Scientist: The starting design is an antibody Fv against the DUF7320 domain-containing protein from Marfavirus.

The target sequence is: MYSDKTFTTSEFAELIPKFAQSLINKISERNPNAKLNVTQETPASYLFTVKGFKLEYYLIELLPNNHIQSTSVYAF

The starting heavy chain (HC) and light chain (LC) are: VH: QVQLVQSGAEVKKPGASVKVSCKASGYSLSNDFTNWVRQAPGQGLEWMGLILKPADVTNYAQKLQGRVTMTTDTSTSTAYMELRSLRSDDTAVYYCARMDVRSGRPYWGQGTLVTVSS VL: DIQMTQSPSSLSASVGDRVTITCKASQNIEKLVGWYQQKPGKAPKRLIYSASNLASGVPSRFSGSGSGTEFTLTISNLQPEDFATYYCQQQLSESPTFGQGTKLEIK

In silico complex, binder last:
Amino acid sequence: MYSDKTFTTSEFAELIPKFAQSLINKISERNPNAKLNVTQETPASYLFTVKGFKLEYYLIELLPNNHIQSTSVYAF
Amino acid sequence: QVQLVQSGAEVKKPGASVKVSCKASGYSLSNDFTNWVRQAPGQGLEWMGLILKPADVTNYAQKLQGRVTMTTDTSTSTAYMELRSLRSDDTAVYYCARMDVRSGRPYWGQGTLVTVSS
Amino acid sequence: DIQMTQSPSSLSASVGDRVTITCKASQNIEKLVGWYQQKPGKAPKRLIYSASNLASGVPSRFSGSGSGTEFTLTISNLQPEDFATYYCQQQLSESPTFGQGTKLEIK
Repeated sequence: MYSDKTFTTSEFAELIPKFAQSLINKISERNPNAKLNVTQETPASYLFTVKGFKLEYYLIELLPNNHIQSTSVYAF
Repeated sequence: QVQLVQSGAEVKKPGASVKVSCKASGYSLSNDFTNWVRQAPGQGLEWMGLILKPADVTNYAQKLQGRVTMTTDTSTSTAYMELRSLRSDDTAVYYCARMDVRSGRPYWGQGTLVTVSS
Repeated sequence: DIQMTQSPSSLSASVGDRVTITCKASQNIEKLVGWYQQKPGKAPKRLIYSASNLASGVPSRFSGSGSGTEFTLTISNLQPEDFATYYCQQQLSESPTFGQGTKLEIK
């Protein structure tokens, strides 16, 4: 995922709770027992951890060019 | 530049515990996965569990539930695996495999032989 | 747990050969499989992730394919350094499990 717009760090931080809510809403439709944890790594990066039937990890970043990027990450 | 060094070989008696360490150097551990995998002599690989810090996610293999604890010490970049109530069939080489979330590349320790004998 | 069954359990081949190792999952695991190489006395090394993606630094003679329940690792133009034991691993569940291994020996 790669955003069409640029964002400031402040705008990015304000979006994180909205991204988290959107993600848990989607996941709960498929798996009501899924849990989401959000860990801030830096002011420009957050790790979303989803624990359900499988473990899923998403790195949400504000890139140096001020676009937001979301990538899937695997544990092993 | 990333290097994982595990603690030295151990000989234990049945019923004892062992704690194996896995120290990382060459990168900062803000978020990383630490998997532990063991291999009995002449046997295949067996996944034991993982820990992700600081998110406090831990998952252990079902057969080891209640006997294993995985922890990390971020100040020393060291992961630990403790196995309690040891049995002879716990004799194995124990590997740590660590991956920084950002890079997605796993690194493996050299392995630690744990021998459980009466 | 999701069980991974490899075949064959062992295989002999000559340098230059093309070999194929198969792994079957007990349920659909999409493309969430890794392949590992292990030499005696050494830690495993990741070759393939997500069924078909070559890990960094792995020679292009290694390839993976499959989805669902059947997966293959293919080694073309077999080299002396390729004689090792190979493992598949499912990465779908919270308890990722390994296949039992395939020992590749020089003929």

Numbering runs sequentially along each chain, without an antibody scheme. How does this design sit on the target?

Colleague: It has no reliably predicted position there. All structures and effects on binding here are computed, so they are plausible guesses rather than measurements. Each design adds mutations to the parent sequence, meaning the best one so far.

Scientist: What does HC serine 30 to isoleucine do, in CDR-H1?

Colleague: Predicted binding is unchanged. A small polar side chain becomes a branched hydrophobic one, but HC Ile30 finds no consistent partner on the target. The parent sequence keeps serine.

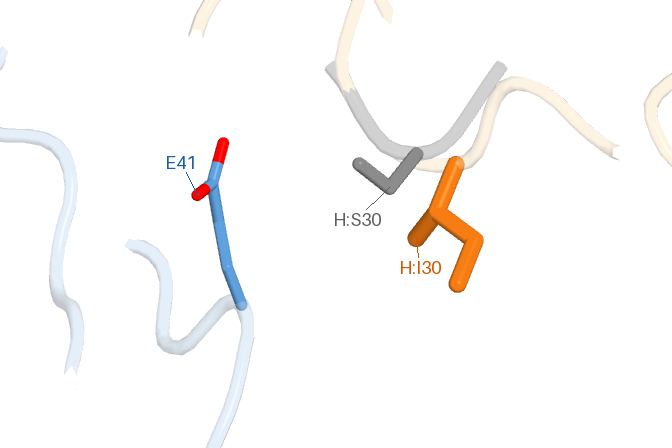
HC serine 30 to isoleucine is shown with target Glu41, with the old side chain gray, the new one orange and the target blue. Dashes in these pictures mark polar contacts in a single prediction; a bond that most other predictions lack is treated as absent in the text.

Scientist: And HC asparagine 35 to valine, in the same CDR?

Colleague: Predicted affinity stays level, and the mutation is dropped. Valine gives up an amide that can form hydrogen bonds, but with neither version clearly placed on the target, there are no contacts to compare.

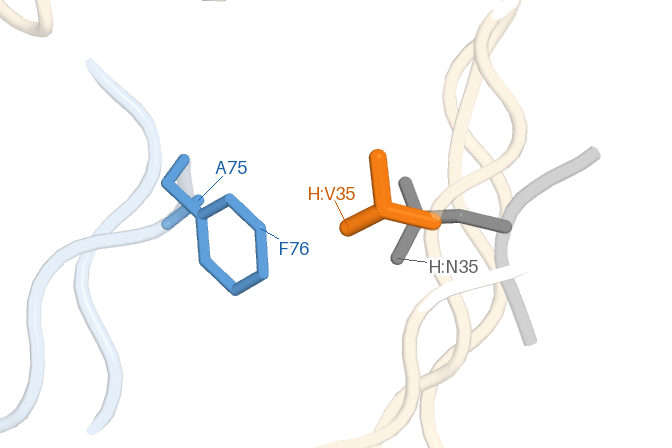
HC asparagine 35 to valine is shown with target Ala75 and Phe76.

Scientist: What about HC phenylalanine 33 to tryptophan, also in CDR-H1?

Colleague: That is expected to reduce affinity, so HC Phe33 stays. The larger ring may be harder to accommodate, though the docking is too uncertain to show why.

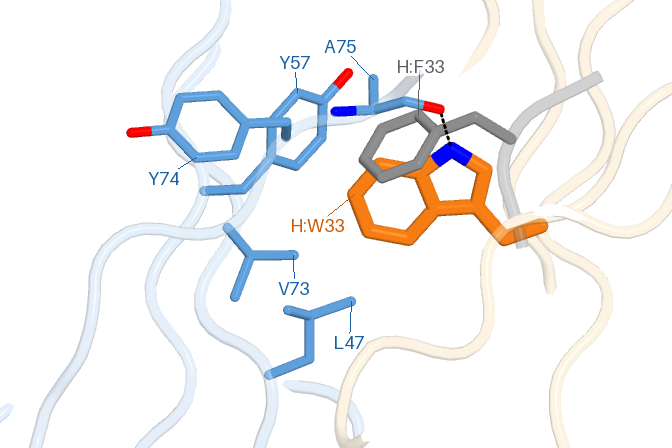
HC phenylalanine 33 to tryptophan is shown with target Leu47, Tyr57, Val73, Tyr74 and Ala75.

Scientist: How does LC glutamate 30 to aspartate fare, in CDR-L1?

Colleague: It leaves predicted binding about the same and is not kept. The side chain shortens while retaining its negative charge, and the antibody still has no settled orientation.

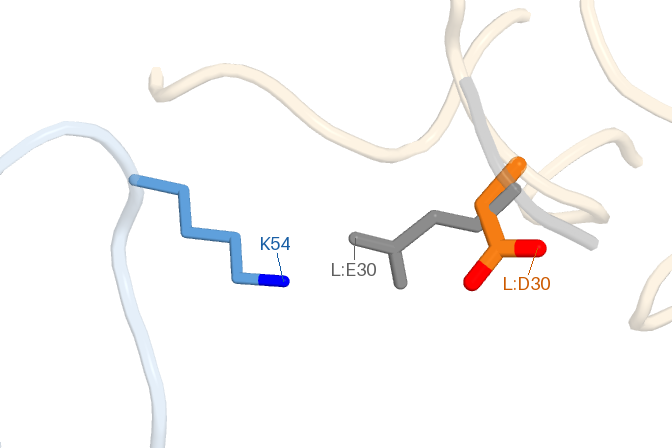
LC glutamate 30 to aspartate is shown with target Lys54.

Scientist: In CDR-H3, what follows from HC methionine 99 to aspartate?

Colleague: Predicted affinity falls, so the parent sequence keeps methionine. A short, charged side chain is generally costlier to bury than a flexible, nonpolar one, but there are no dependable contacts to confirm that explanation.

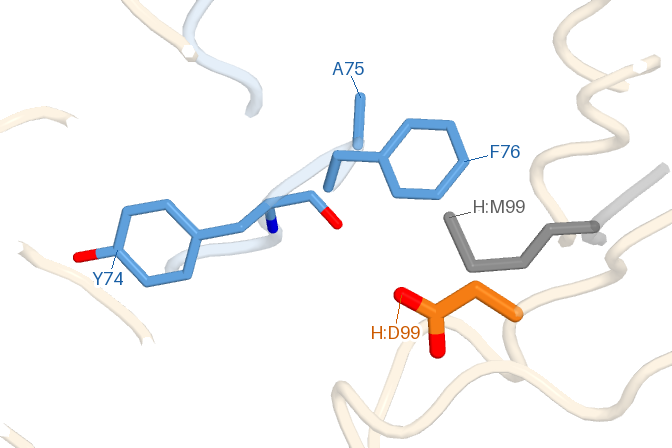
HC methionine 99 to aspartate is shown with target Tyr74, Ala75 and Phe76.

Scientist: Suppose HC asparagine 35 to glycine comes with HC leucine 52 to isoleucine, in CDR-H2?

Colleague: Predicted binding is unchanged, and neither is carried forward. One removes a side chain and the other moves a hydrophobic branch, leaving the complex as poorly defined as before.

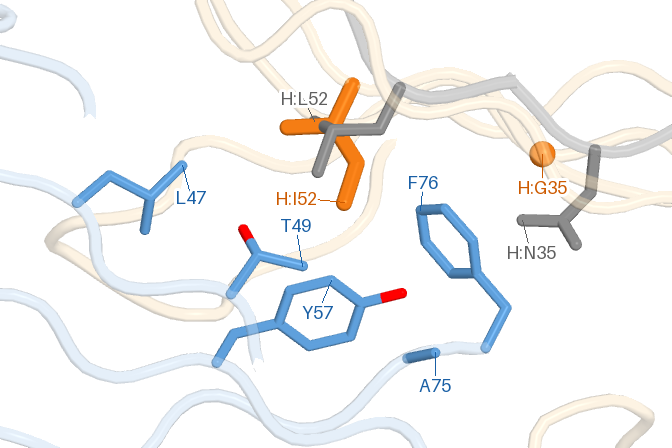
HC leucine 52 to isoleucine and HC asparagine 35 to glycine are shown with target Leu47, Thr49, Tyr57, Ala75 and Phe76.

Scientist: And HC serine 30 to isoleucine together with LC glutamate 94 to tyrosine, in CDR-L3?

Colleague: The pair has no clear effect on predicted affinity. Both add nonpolar surface, yet no definite binding arrangement emerges. The starting design remains the parent sequence.

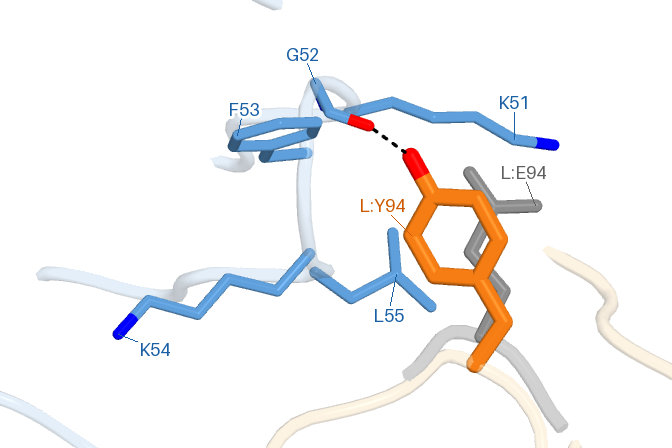
LC glutamate 94 to tyrosine is shown with target Lys51, Gly52, Phe53, Lys54 and Leu55.

Scientist: What happens with HC methionine 99 to lysine?

Colleague: Predicted binding is improved, and this becomes the parent sequence. Where methionine has no assignable contacts, HC Lys99 hydrogen bonds to the backbone of target Tyr74 and lies against target Phe76. Lysine probably suits this loop because its long carbon chain can rest on a ring while its charged tip donates a hydrogen bond. Methionine offers only the packing, and aspartate is suited to neither role, which fits their order in the predictions.

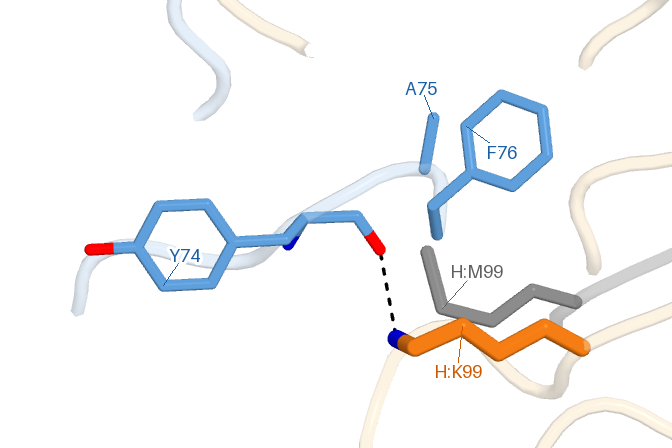
HC methionine 99 to lysine is shown with target Tyr74, Ala75 and Phe76.

Scientist: Further along CDR-H3, what does HC valine 101 to isoleucine do?

Colleague: Predicted affinity rises, and the mutation is kept. The local contacts hardly explain it: valine packs against target Val73, whereas the larger isoleucine only grazes target Glu41, Leu59 and Val73. Elsewhere, HC Pro54 gains contact with target Thr39, the HC Thr58 backbone hydrogen bonds to target Lys51, and LC Gln27 meets target Phe53. The benefit may come from a shift in how the whole antibody sits.

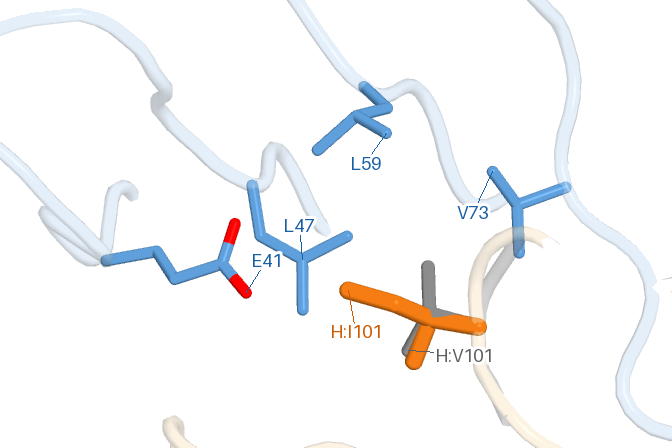
HC valine 101 to isoleucine is shown with target Glu41, Leu47, Leu59 and Val73.

Scientist: How about HC proline 54 to leucine in CDR-H2, with LC leucine 92 to tryptophan in CDR-L3?

Colleague: Together they are expected to enhance affinity, and both join the parent sequence. HC Leu54 rests on the target strand residues Thr39 and Glu41, as proline does. LC Trp92 retains leucine's contacts with target Phe53 and Lys54 but loses a backbone-to-backbone hydrogen bond with target Leu55. HC Leu52 also parts from target Leu47 and Tyr57, and HC Ala55 from target Thr39.

Those losses leave the gain without an obvious cause. The larger side chains may cover the same partners more fully, but neither mutation can be credited alone.

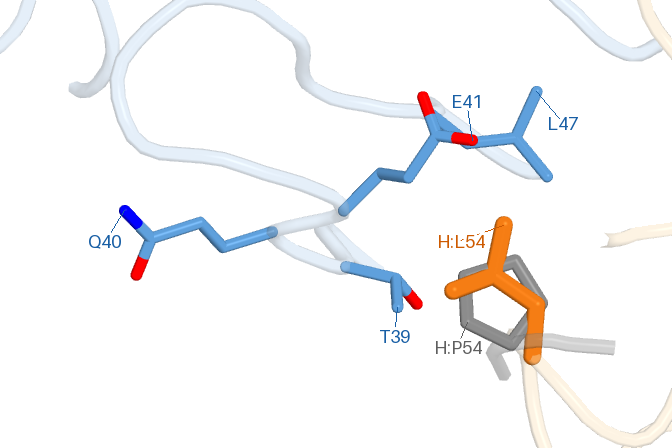
HC proline 54 to leucine is shown with target Thr39, Gln40, Glu41 and Leu47.

Scientist: On that parent sequence, what does LC glutamate 94 to tyrosine do by itself?

Colleague: Predicted binding is unchanged, so glutamate stays. LC Glu94 forms a salt bridge with target Lys51 and touches target Leu55. Tyrosine gives up the bridge, hydrogen bonds to the target Gly52 backbone and lies along target Phe53, Lys54 and Leu55. Meanwhile, LC Trp92 loses its contact with target Phe53. The gains and losses seem to cancel.

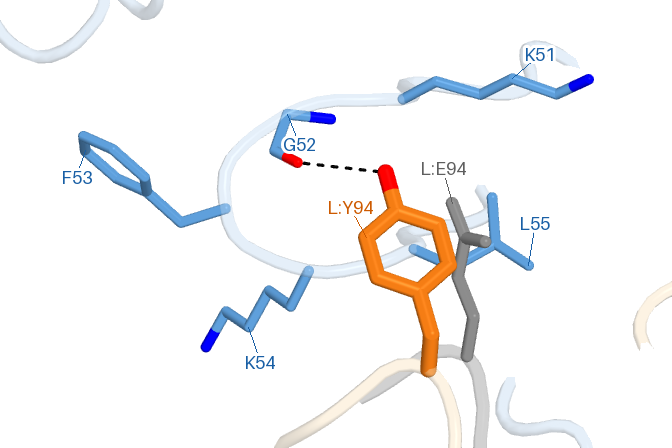
LC glutamate 94 to tyrosine is shown with the target stretch from Lys51 to Leu55.

Scientist: What if LC glutamate 94 to tyrosine comes with LC leucine 32 to arginine, in CDR-L1?

Colleague: Predicted affinity holds steady, and neither is kept. LC Arg32 preserves leucine's contact with target Tyr74 and adds a salt bridge to target Glu56, but it also presses against target Lys54, another positive charge. LC Tyr94 again trades its salt bridge for the target Gly52 hydrogen bond, while touching target Lys51, Lys54 and Leu55. Repulsion may offset arginine's new attraction.

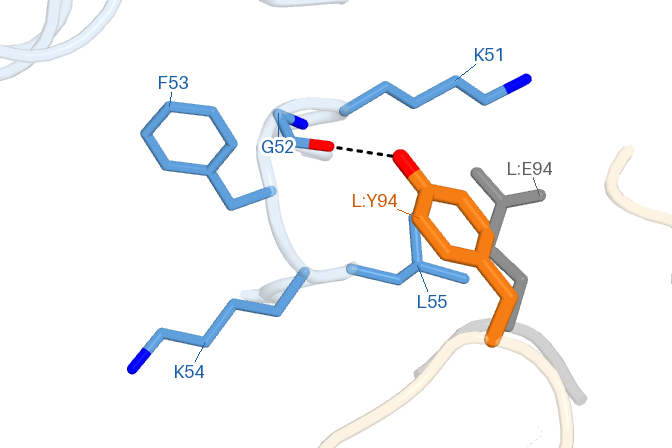
LC glutamate 94 to tyrosine appears with target Lys51, Gly52, Phe53, Lys54 and Leu55.

Scientist: And LC glutamate 94 to tyrosine with HC valine 57 to leucine, in CDR-H2?

Colleague: No real change in affinity is expected, and the parent sequence stands. HC Val57 only brushes target Thr49 and Tyr57, while the longer leucine settles against target Leu55 and Tyr57. LC Tyr94 bonds to the target Gly52 backbone and contacts target Lys54 and Leu55, at the cost of the salt bridge. Closer hydrophobic packing brings no net predicted gain in this pairing.

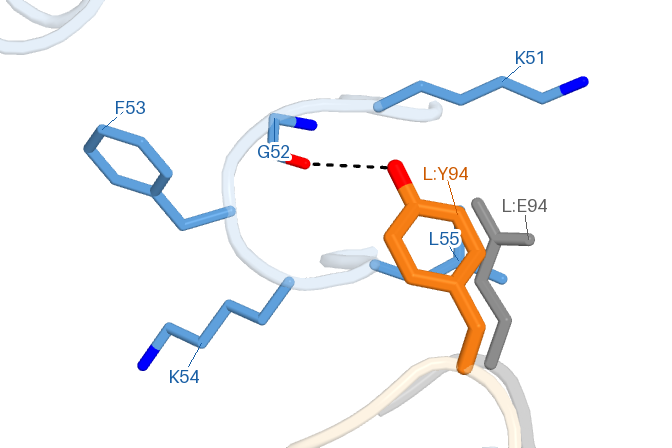
LC glutamate 94 to tyrosine is drawn with target residues Lys51 through Leu55.

Scientist: What comes of HC leucine 54 to phenylalanine?

Colleague: Predicted binding is about the same, so leucine remains. The ring keeps the contacts with target Thr39 and Glu41 and reaches target Leu47, while HC Ala55 regains target Thr39. This position appears to tolerate extra bulk without rewarding it.

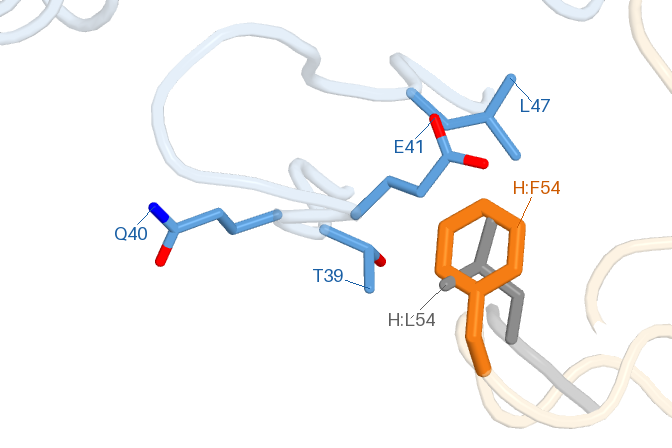
HC leucine 54 to phenylalanine is shown with target Thr39, Gln40, Glu41 and Leu47.

Scientist: How does LC leucine 32 to arginine fare with LC serine 93 to glycine, in CDR-L3?

Colleague: Predicted affinity neither rises nor falls appreciably, and both are dropped. LC Arg32 loses leucine's contact with target Tyr74 and hydrogen bonds to the target Leu55 backbone, again lying against the like-charged target Lys54. LC Gly93 skims target Leu55, where serine has no lasting contact. LC Gln91 and LC Trp92 gain hydrogen bonds to the backbones of target Phe76 and Phe53, respectively. Repulsion and lost packing may balance these new bonds.

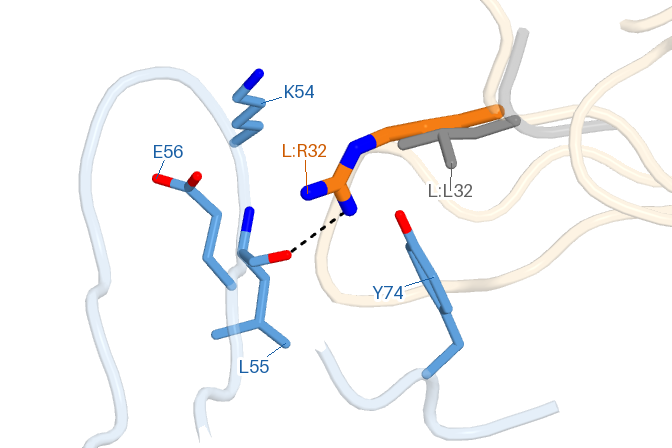
LC leucine 32 to arginine is shown with target Lys54, Leu55, Glu56 and Tyr74.

Scientist: Which design is best overall?

Colleague: The one combining HC methionine 99 to lysine, HC valine 101 to isoleucine, HC proline 54 to leucine and LC leucine 92 to tryptophan. Its predicted binding is greatly improved over the start, and its interface is modelled with confidence.

Its sequence is: VH: QVQLVQSGAEVKKPGASVKVSCKASGYSLSNDFTNWVRQAPGQGLEWMGLILKLADVTNYAQKLQGRVTMTTDTSTSTAYMELRSLRSDDTAVYYCARKDIRSGRPYWGQGTLVTVSS VL: DIQMTQSPSSLSASVGDRVTITCKASQNIEKLVGWYQQKPGKAPKRLIYSASNLASGVPSRFSGSGSGTEFTLTISNLQPEDFATYYCQQQWSESPTFGQGTKLEIK

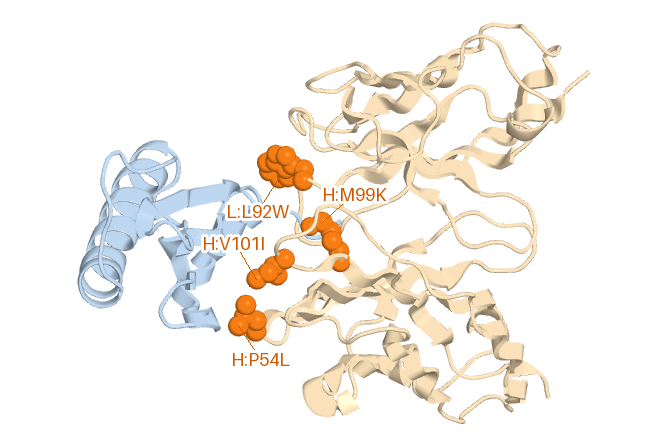
The final complex is shown with the target pale blue, the binder pale orange and the side chains that differ from the start as orange spheres.

Scientist: So what does this target want from a binder?

Colleague: At the target's Val73 to Phe76 loop, the predictions favor packing combined with hydrogen bonds to the backbone. HC Lys99 is the clearest case, a long side chain with a donor at its tip. HC Asn35 bonds to the target Ala75 backbone and joins HC Trp47, LC Gln89 and LC Gln91 around target Phe76, while the hydrophobic HC Phe33 and LC Leu32 flank target Tyr74. Isoleucine is preferred to valine at HC 101, perhaps indirectly.

Elsewhere, they favor bulky hydrophobic residues, supported only as a pair: HC Leu54 on target Thr39 and Glu41, and LC Trp92 on target Phe53 and Lys54. Polar partners complete the modelled interface. HC Arg102 pairs with target Glu41 and Glu61, HC Asn31 hydrogen bonds to target Glu41, and LC Glu30 and LC Glu94 pair with target Lys54 and Lys51, respectively, although tyrosine does about as well at LC 94.

The predictions disfavor aspartate at HC 99 and tryptophan at HC 33, at least in the starting design. They also show no advantage for designs that gain contacts while giving up a salt bridge or placing arginine beside target Lys54.